# Changing a minibinder against a VOC domain-containing protein

The target is a VOC domain-containing protein, possibly just one domain of it.

Target sequence: MASKGNDKRIDYVEFNVTDIAASKAFYGSAFGWTFTDYGPEYCEFADGRLTGGFTTLGPVRSGGPLVIIYADQIEDAQRRVEAAGGKIVKPIFTFPGGRRFHFADPDGYELAVWSAQ

The starting binder is a helical miniprotein of 89 residues: QSLEERLYDAFASEVAKELYEDGVEAQGIRFVLKAIVEVYERYGLEAFSEERLEEIEESPSMRALPRPEYEQALRIILRKARRYREALQ

The site spans strands and loops of the target, mixing aromatic residues (Tyr12, Tyr38, Tyr42), acidic ones (Glu14, Glu41, Glu44) and the nonpolar Pro40 and Leu57. The binder meets it with helices 1 and 2.

All structures and outcomes here come from a prediction model rather than measurement, and may not reflect real binding. Each design is made from, and compared with, the baseline, meaning the best design so far.

## Design 1: D9V/K17R/L33F

Carrying D9V/K17R/L33F, the binder is predicted to be far weaker than the baseline. In the baseline, binder Asp9 rests on target Pro40, binder Lys17 forms a salt bridge with target Glu41, and binder Leu33 lies against target Tyr38. The variant cannot be placed reliably, so no single change can be blamed.

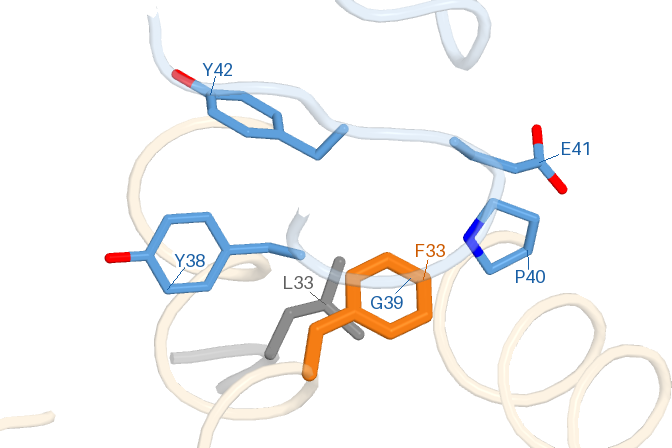
L33F beside target Tyr38, Pro40 and Tyr42, with the old side chain gray, the new one orange and target residues blue. These views use one predicted model apiece and draw its polar contacts as dashes; the text counts only contacts that most of the models share.

## Design 2: A26Q/R63Q/Y70R

With A26Q/R63Q/Y70R, the modelled binder appears to bind more tightly. On helix 2, Ala26 only grazes the target, whereas Gln26 hydrogen-bonds to target Glu14, Asn16 and the Gly58 backbone. Binder Gln27 gains a hydrogen bond to target Tyr42, while binder Leu33 leaves target Tyr38.

An amide both donates and accepts hydrogen bonds, which plausibly suits this polar patch. Binder positions 63 and 70 make no lasting contact, so A26Q is the likeliest contributor, though it is not tested alone. All three changes are carried forward.

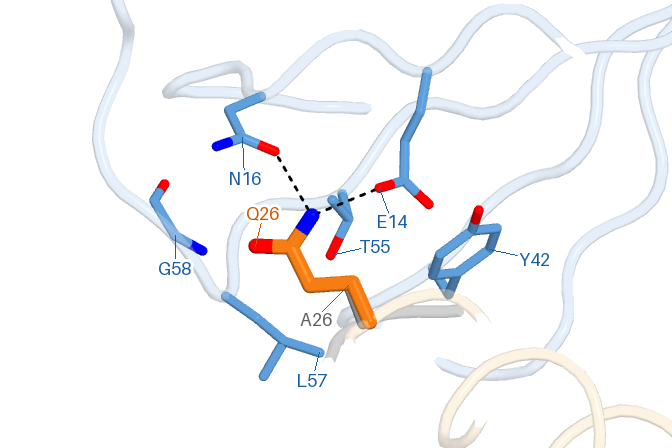
A26Q with target Glu14, Asn16 and Gly58.

## Design 3: Q26E/Q27I

After Q26E/Q27I, predicted binding is greatly reduced, and no trustworthy complex emerges. Glutamate at binder position 26 cannot donate hydrogen bonds and may repel target Glu14. Isoleucine cannot reproduce the bonds from binder Gln27 to target Glu14 and Tyr42.

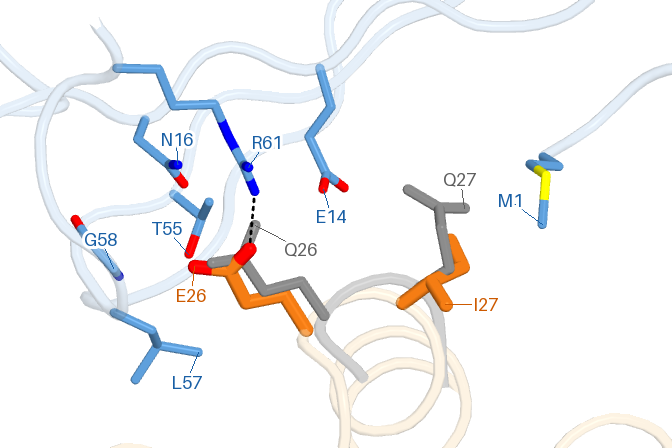
Q26E/Q27I near target Glu14, Asn16 and Thr55.

## Design 4: Q27N/R30Y/K34W

Q27N/R30Y/K34W leaves a much weaker binder in the prediction, with its placement uncertain. The baseline's Arg30 lies against target Tyr12, Tyr38 and Tyr42 and pairs with target Glu44. Removing the positive charges of binder Arg30 and Lys34 may suit this aromatic, acidic surface poorly.

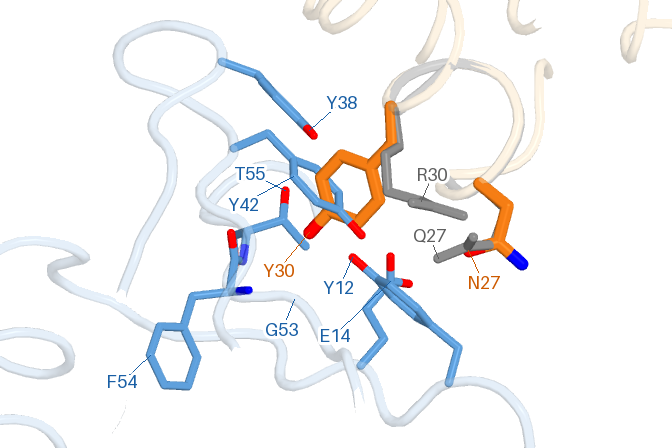
Q27N/R30Y overlaid on the baseline pose, with target Tyr12, Glu14, Tyr38 and Tyr42.

## Design 5: Y20V/R30W/K34Y

For Y20V/R30W/K34Y, the expected outcome is far looser binding. The new contacts are unresolved. Valine has less reach than binder Tyr20, which covers target Leu57 and Gly58, and tryptophan cannot replace the salt bridge from binder Arg30 to target Glu44.

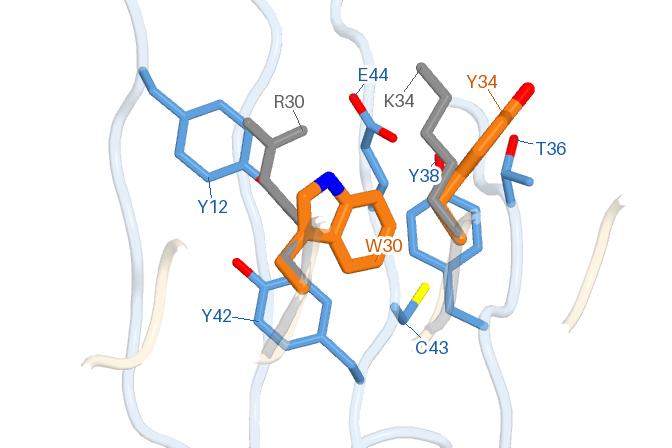
R30W/K34Y overlaid on the baseline pose, with target Tyr38, Tyr42 and Glu44.

## Design 6: S13H/Q27W/R30M

Should the binder carry S13H/Q27W/R30M, its computed affinity falls sharply. Binder Ser13, Gln27 and Arg30 make polar contacts with target Glu41, Glu14 and Glu44 respectively. Disturbing them together is a plausible cause, although there is no dependable structure to confirm it.

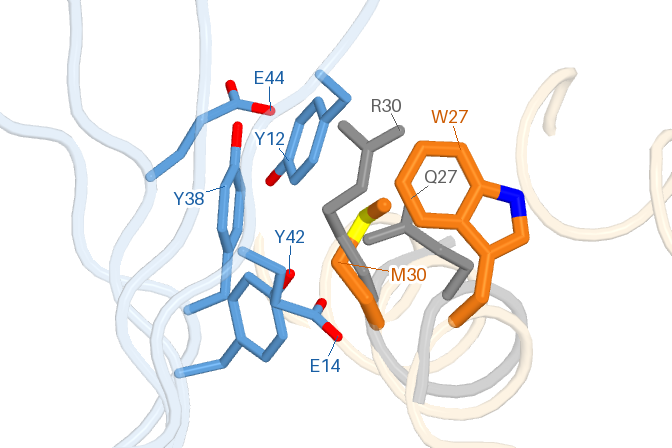
Q27W/R30M among target Tyr12, Glu14, Tyr42 and Glu44.

## Design 7: A12P/K34E

Carrying A12P/K34E, the binder is expected to be much weaker, and it finds no convincing position. Binder Ala12 just brushes target Tyr38, Gly39 and Pro40, but proline could distort helix 1. Binder Lys34 rests on target Tyr38, and glutamate there would bring negative charge toward an acidic site.

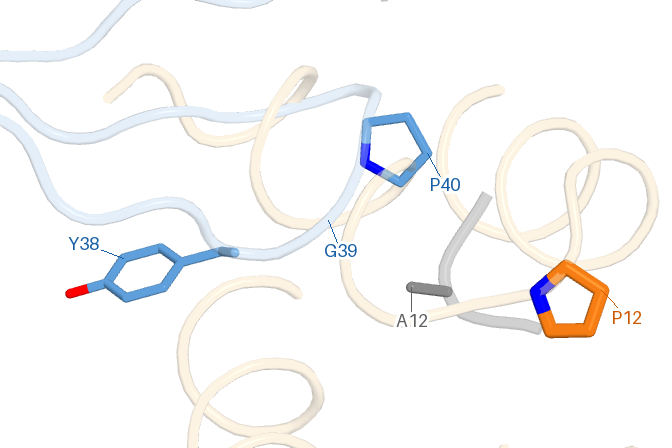
A12P overlaid on the baseline pose, with target Tyr38, Gly39 and Pro40.

## Design 8: Y20R/Q26D/Q27R

With Y20R/Q26D/Q27R, the modelled binder appears to bind far less tightly, and its interface is undefined. Aspartate is shorter than binder Gln26 and shares the charge of target Glu14. The arginines may also disrupt packing on target Leu57 and hydrogen bonding to target Tyr42.

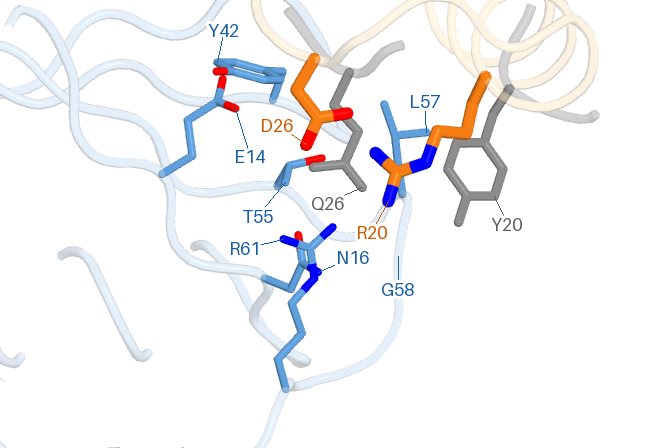
Y20R/Q26D near target Glu14, Asn16, Leu57 and Arg61.

## Design 9: S13F/K17M

After S13F/K17M, computed binding drops steeply, leaving no reliable complex. In the baseline, Ser13 hydrogen-bonds to target Glu41, and binder Lys17 pairs with the same carboxylate. Neither nonpolar replacement can do so, which suggests that this loop glutamate needs polar partners.

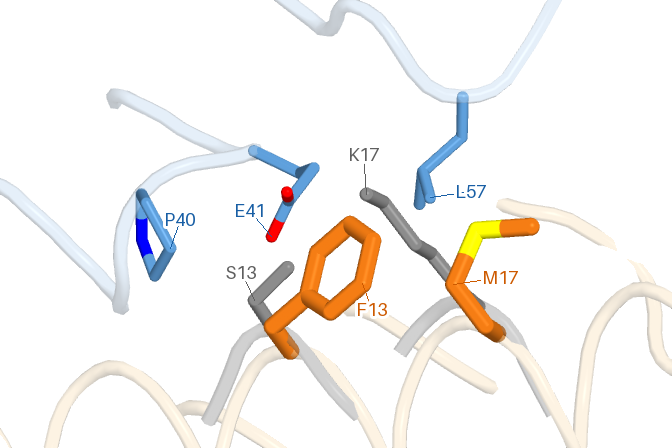
S13F/K17M beside target Pro40, Glu41 and Leu57.

## Design 10: A12V/Q26M/R30A

A12V/Q26M/R30A leaves the binder weaker by prediction. Binder Val12 sits against target Gly39 and Pro40, while binder Met26 trades hydrogen bonds for packing on target Glu14, Tyr42, Thr55 and Leu57. Binder Ala30 reaches only target Tyr42, and binder Gln27 loses its contacts. Binder Lys34 takes over the salt bridge to target Glu44, but the gains apparently fail to repay the losses.

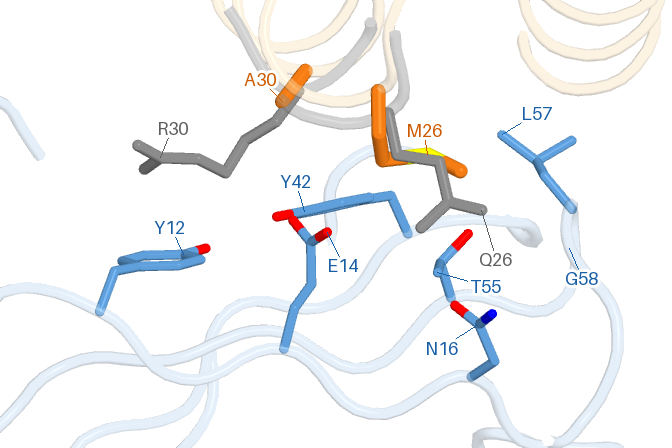
Q26M/R30A with target Tyr12, Glu14, Tyr42 and Leu57.

## Design 11: D9A/Q26L/K34S

For D9A/Q26L/K34S, the predicted result is a much looser complex. Binder Ala9 and Ser34 still touch target Pro40 and Tyr38 respectively. Binder Leu26 lies against target Glu14, Thr55 and Leu57, but the hydrogen bonds from binder positions 26 and 27 vanish. Leaving target Glu14 beside a nonpolar group probably costs binding.

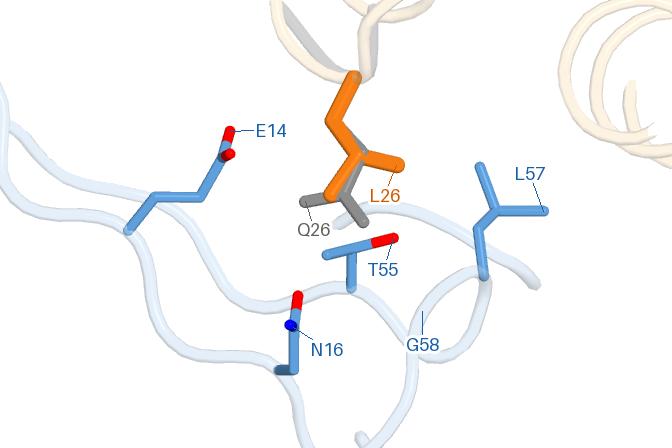
Q26L beside target Glu14, Thr55 and Leu57.

## Design 12: A12D/K17I/Q26I

Should the binder carry A12D/K17I/Q26I, its affinity is expected to fall greatly. Binder Asp12 stays marginal, Ile17 loses the salt bridge to target Glu41, and binder Ile26 exchanges hydrogen bonds for packing on target Tyr42, Thr55 and Leu57. Binder Tyr20, Gln27 and Arg30 each lose some packing. A new bridge from binder Lys34 to target Glu44 seems insufficient compensation.

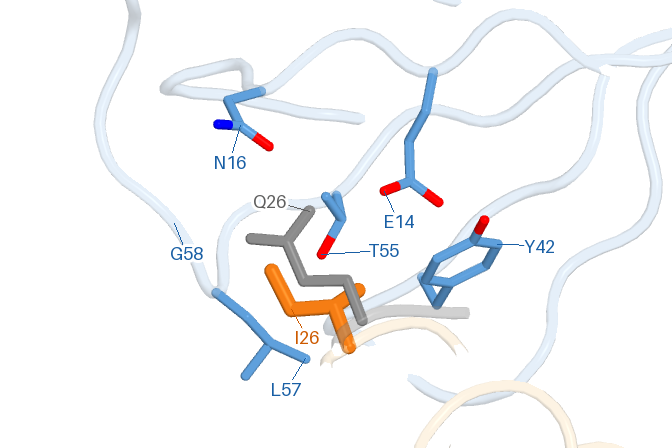
Q26I with target Glu14, Tyr42, Thr55 and Leu57.

## Design 13: A12I/A16K/Y20F

Carrying A12I/A16K/Y20F, the binder is computed to be far weaker, with no credible placement. The small binder Ala16 fits against target Glu41 and Leu57, so enlarging it and binder Ala12 may crowd helix 1 off the surface. The cost of removing the binder Tyr20 hydroxyl cannot be separated out.

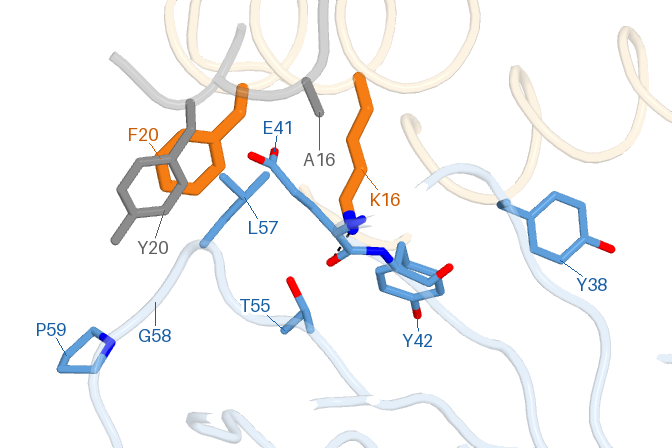
A16K/Y20F near target Glu41, Leu57 and Gly58.

## Design 14: E21R/V37Y/L78R

With E21R/V37Y/L78R, the binder appears to bind more tightly in the model. On helix 2, Val37 touches target Tyr38, and the larger binder Tyr37 extends to target Gly39 as well. Binder Lys34 gains a salt bridge to target Glu44, while binder Arg30 leaves target Tyr38.

The ring's wider coverage may help. Binder Arg21 and Arg78 make no persistent contact, though their charge could favor an acidic target. All three changes join the baseline.

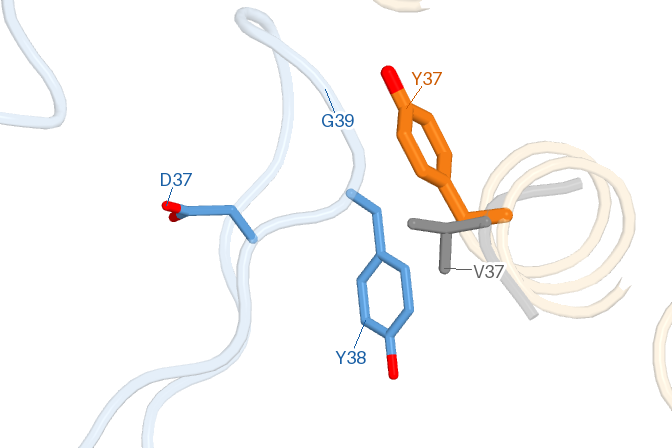
V37Y beside target Asp37, Tyr38 and Gly39.

## Design 15: A16F/K17R/Q27G

After A16F/K17R/Q27G, predicted binding is much reduced, and the arrangement of the partners is unclear. Phenylalanine may not fit where binder Ala16 meets target Glu41 and Leu57, and glycine removes the hydrogen-bonding side chain of binder Gln27. K17R keeps the charge but alters its geometry.

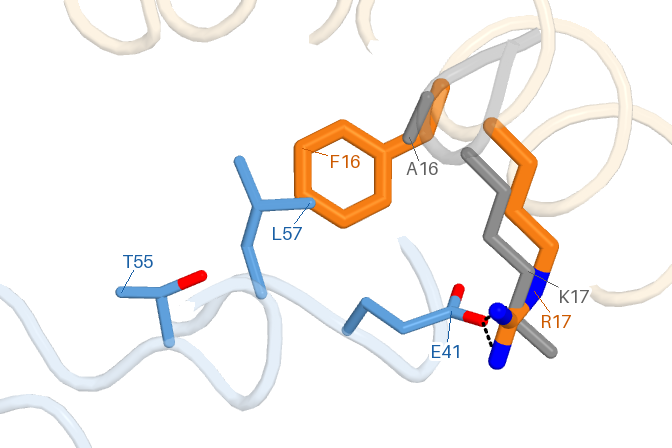
A16F/K17R with target Glu41, Thr55 and Leu57.

## Design 16: A47V/E54D

A47V/E54D leaves a binder predicted to be about equally good. Neither binder position, 47 in a loop or 54 in helix 3, holds a target contact before or after. Elsewhere, binder Tyr8 gains a hydrogen bond to the target Tyr38 backbone, binder Tyr37 shifts from target Gly39 to Thr36, and binder Lys34 loses its salt bridge. The baseline stays as it is.

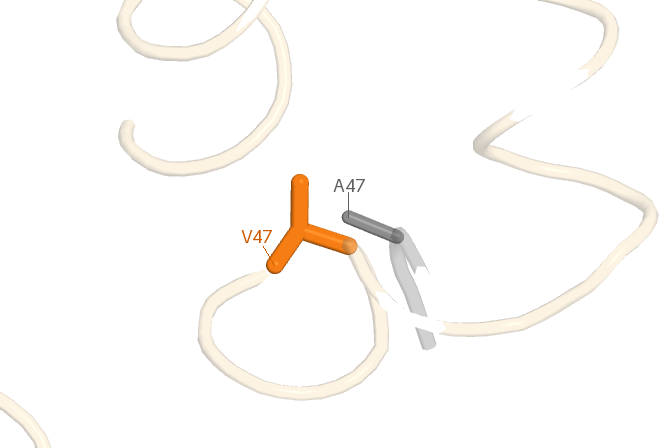
A47V, with no target residue close enough to draw.

## Design 17: S13L/Q26Y/R30N

For S13L/Q26Y/R30N, the computed outcome is far looser binding, without a dependable pose. Leucine cannot hydrogen-bond to target Glu41, and asparagine cannot form a salt bridge with target Glu44. Tyrosine may be too bulky for the space that binder Gln26 occupies.

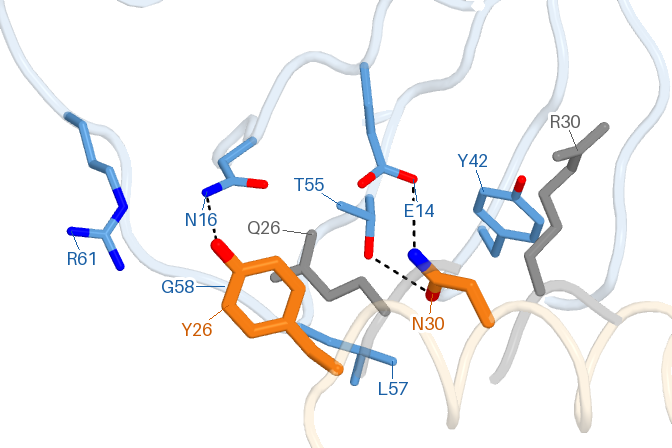
Q26Y/R30N near target Glu14, Asn16 and Tyr42.

## Design 18: P66S/R75E

Should the binder carry P66S/R75E, its predicted affinity rises. Binder positions 66, in a loop, and 75, in helix 5, have no stable contact with the target in either form. Binder Tyr37 moves from target Gly39 to Thr36, and binder Lys34 loses its bridge to target Glu44. Design 16 shows these same shifts without a gain, so the contacts do not explain the result. Both changes are kept.

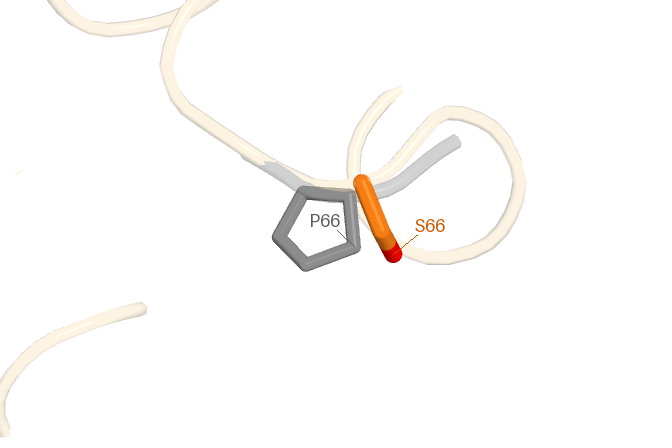
P66S, with no target residue near enough to show.

## Design 19: Q26R/Y37H

Carrying Q26R/Y37H, the binder is predicted to be much weaker. Binder Arg26 keeps the hydrogen bond to target Asn16, loses those to target Glu14 and Gly58, and approaches the like charge of target Arg61. Binder Gln27 also loses its contacts. Binder His37 retains its packing and bonds to the target Asp37 backbone, and binder Tyr20 bonds to the target Leu57 backbone, but the disruption around binder position 26 probably outweighs both.

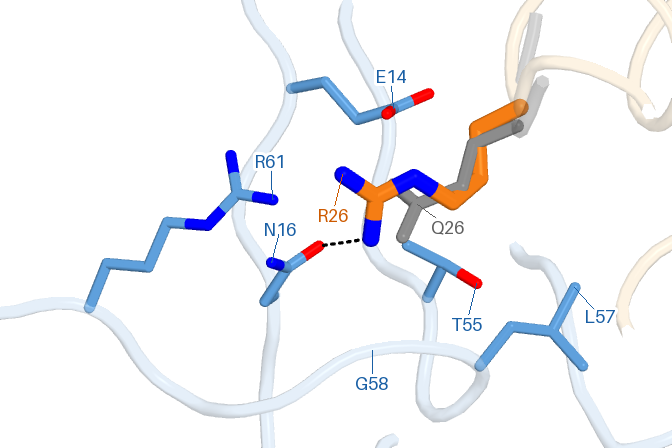
Q26R with target Glu14, Asn16, Gly58 and Arg61.

## The final design

Design 18 is the best overall, with far stronger predicted binding than the start. It carries E21R/A26Q/V37Y/R63Q/P66S/Y70R/R75E/L78R.

Final sequence: QSLEERLYDAFASEVAKELYRDGVEQQGIRFVLKAIYEVYERYGLEAFSEERLEEIEESPSMQALSRPEREQALEIIRRKARRYREALQ

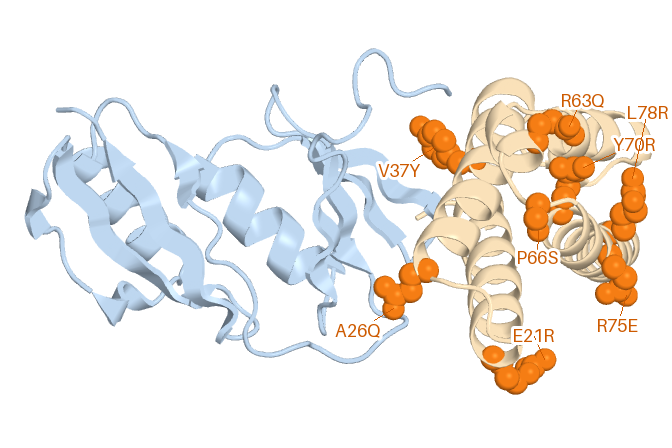
The final complex, with the target pale blue, the binder pale orange and side chains that differ from the start as orange spheres.

## What this target wants from a binder

Because every design combines changes, preferences at single positions are inferences. On helix 2, the predictions favor Gln26 for target Glu14, Asn16 and Gly58, and binder Gln27 for target Tyr12, Glu14 and Tyr42. They favor binder Arg30, which lies against target tyrosines while pairing with target Glu44. Binder Lys34 and an aromatic Tyr37 cover target Tyr38, and the nonpolar binder Ile29 meets target Leu57.

On helix 1, they favor the polar Ser13 and positive Lys17 around target Glu41, with a small binder Ala16 and the binder Tyr20 ring against target Leu57. Binder Tyr8 and Asp9 complete the interface at target Gly39 and Pro40.

The predictions disfavor charged or hydrophobic replacements for binder Gln26, loss of binder Gln27 or Arg30, bulk at binder positions 12, 13 and 16, and nonpolar residues at binder position 17. Extra packing does not appear to make up for lost polar partners of the target's glutamates.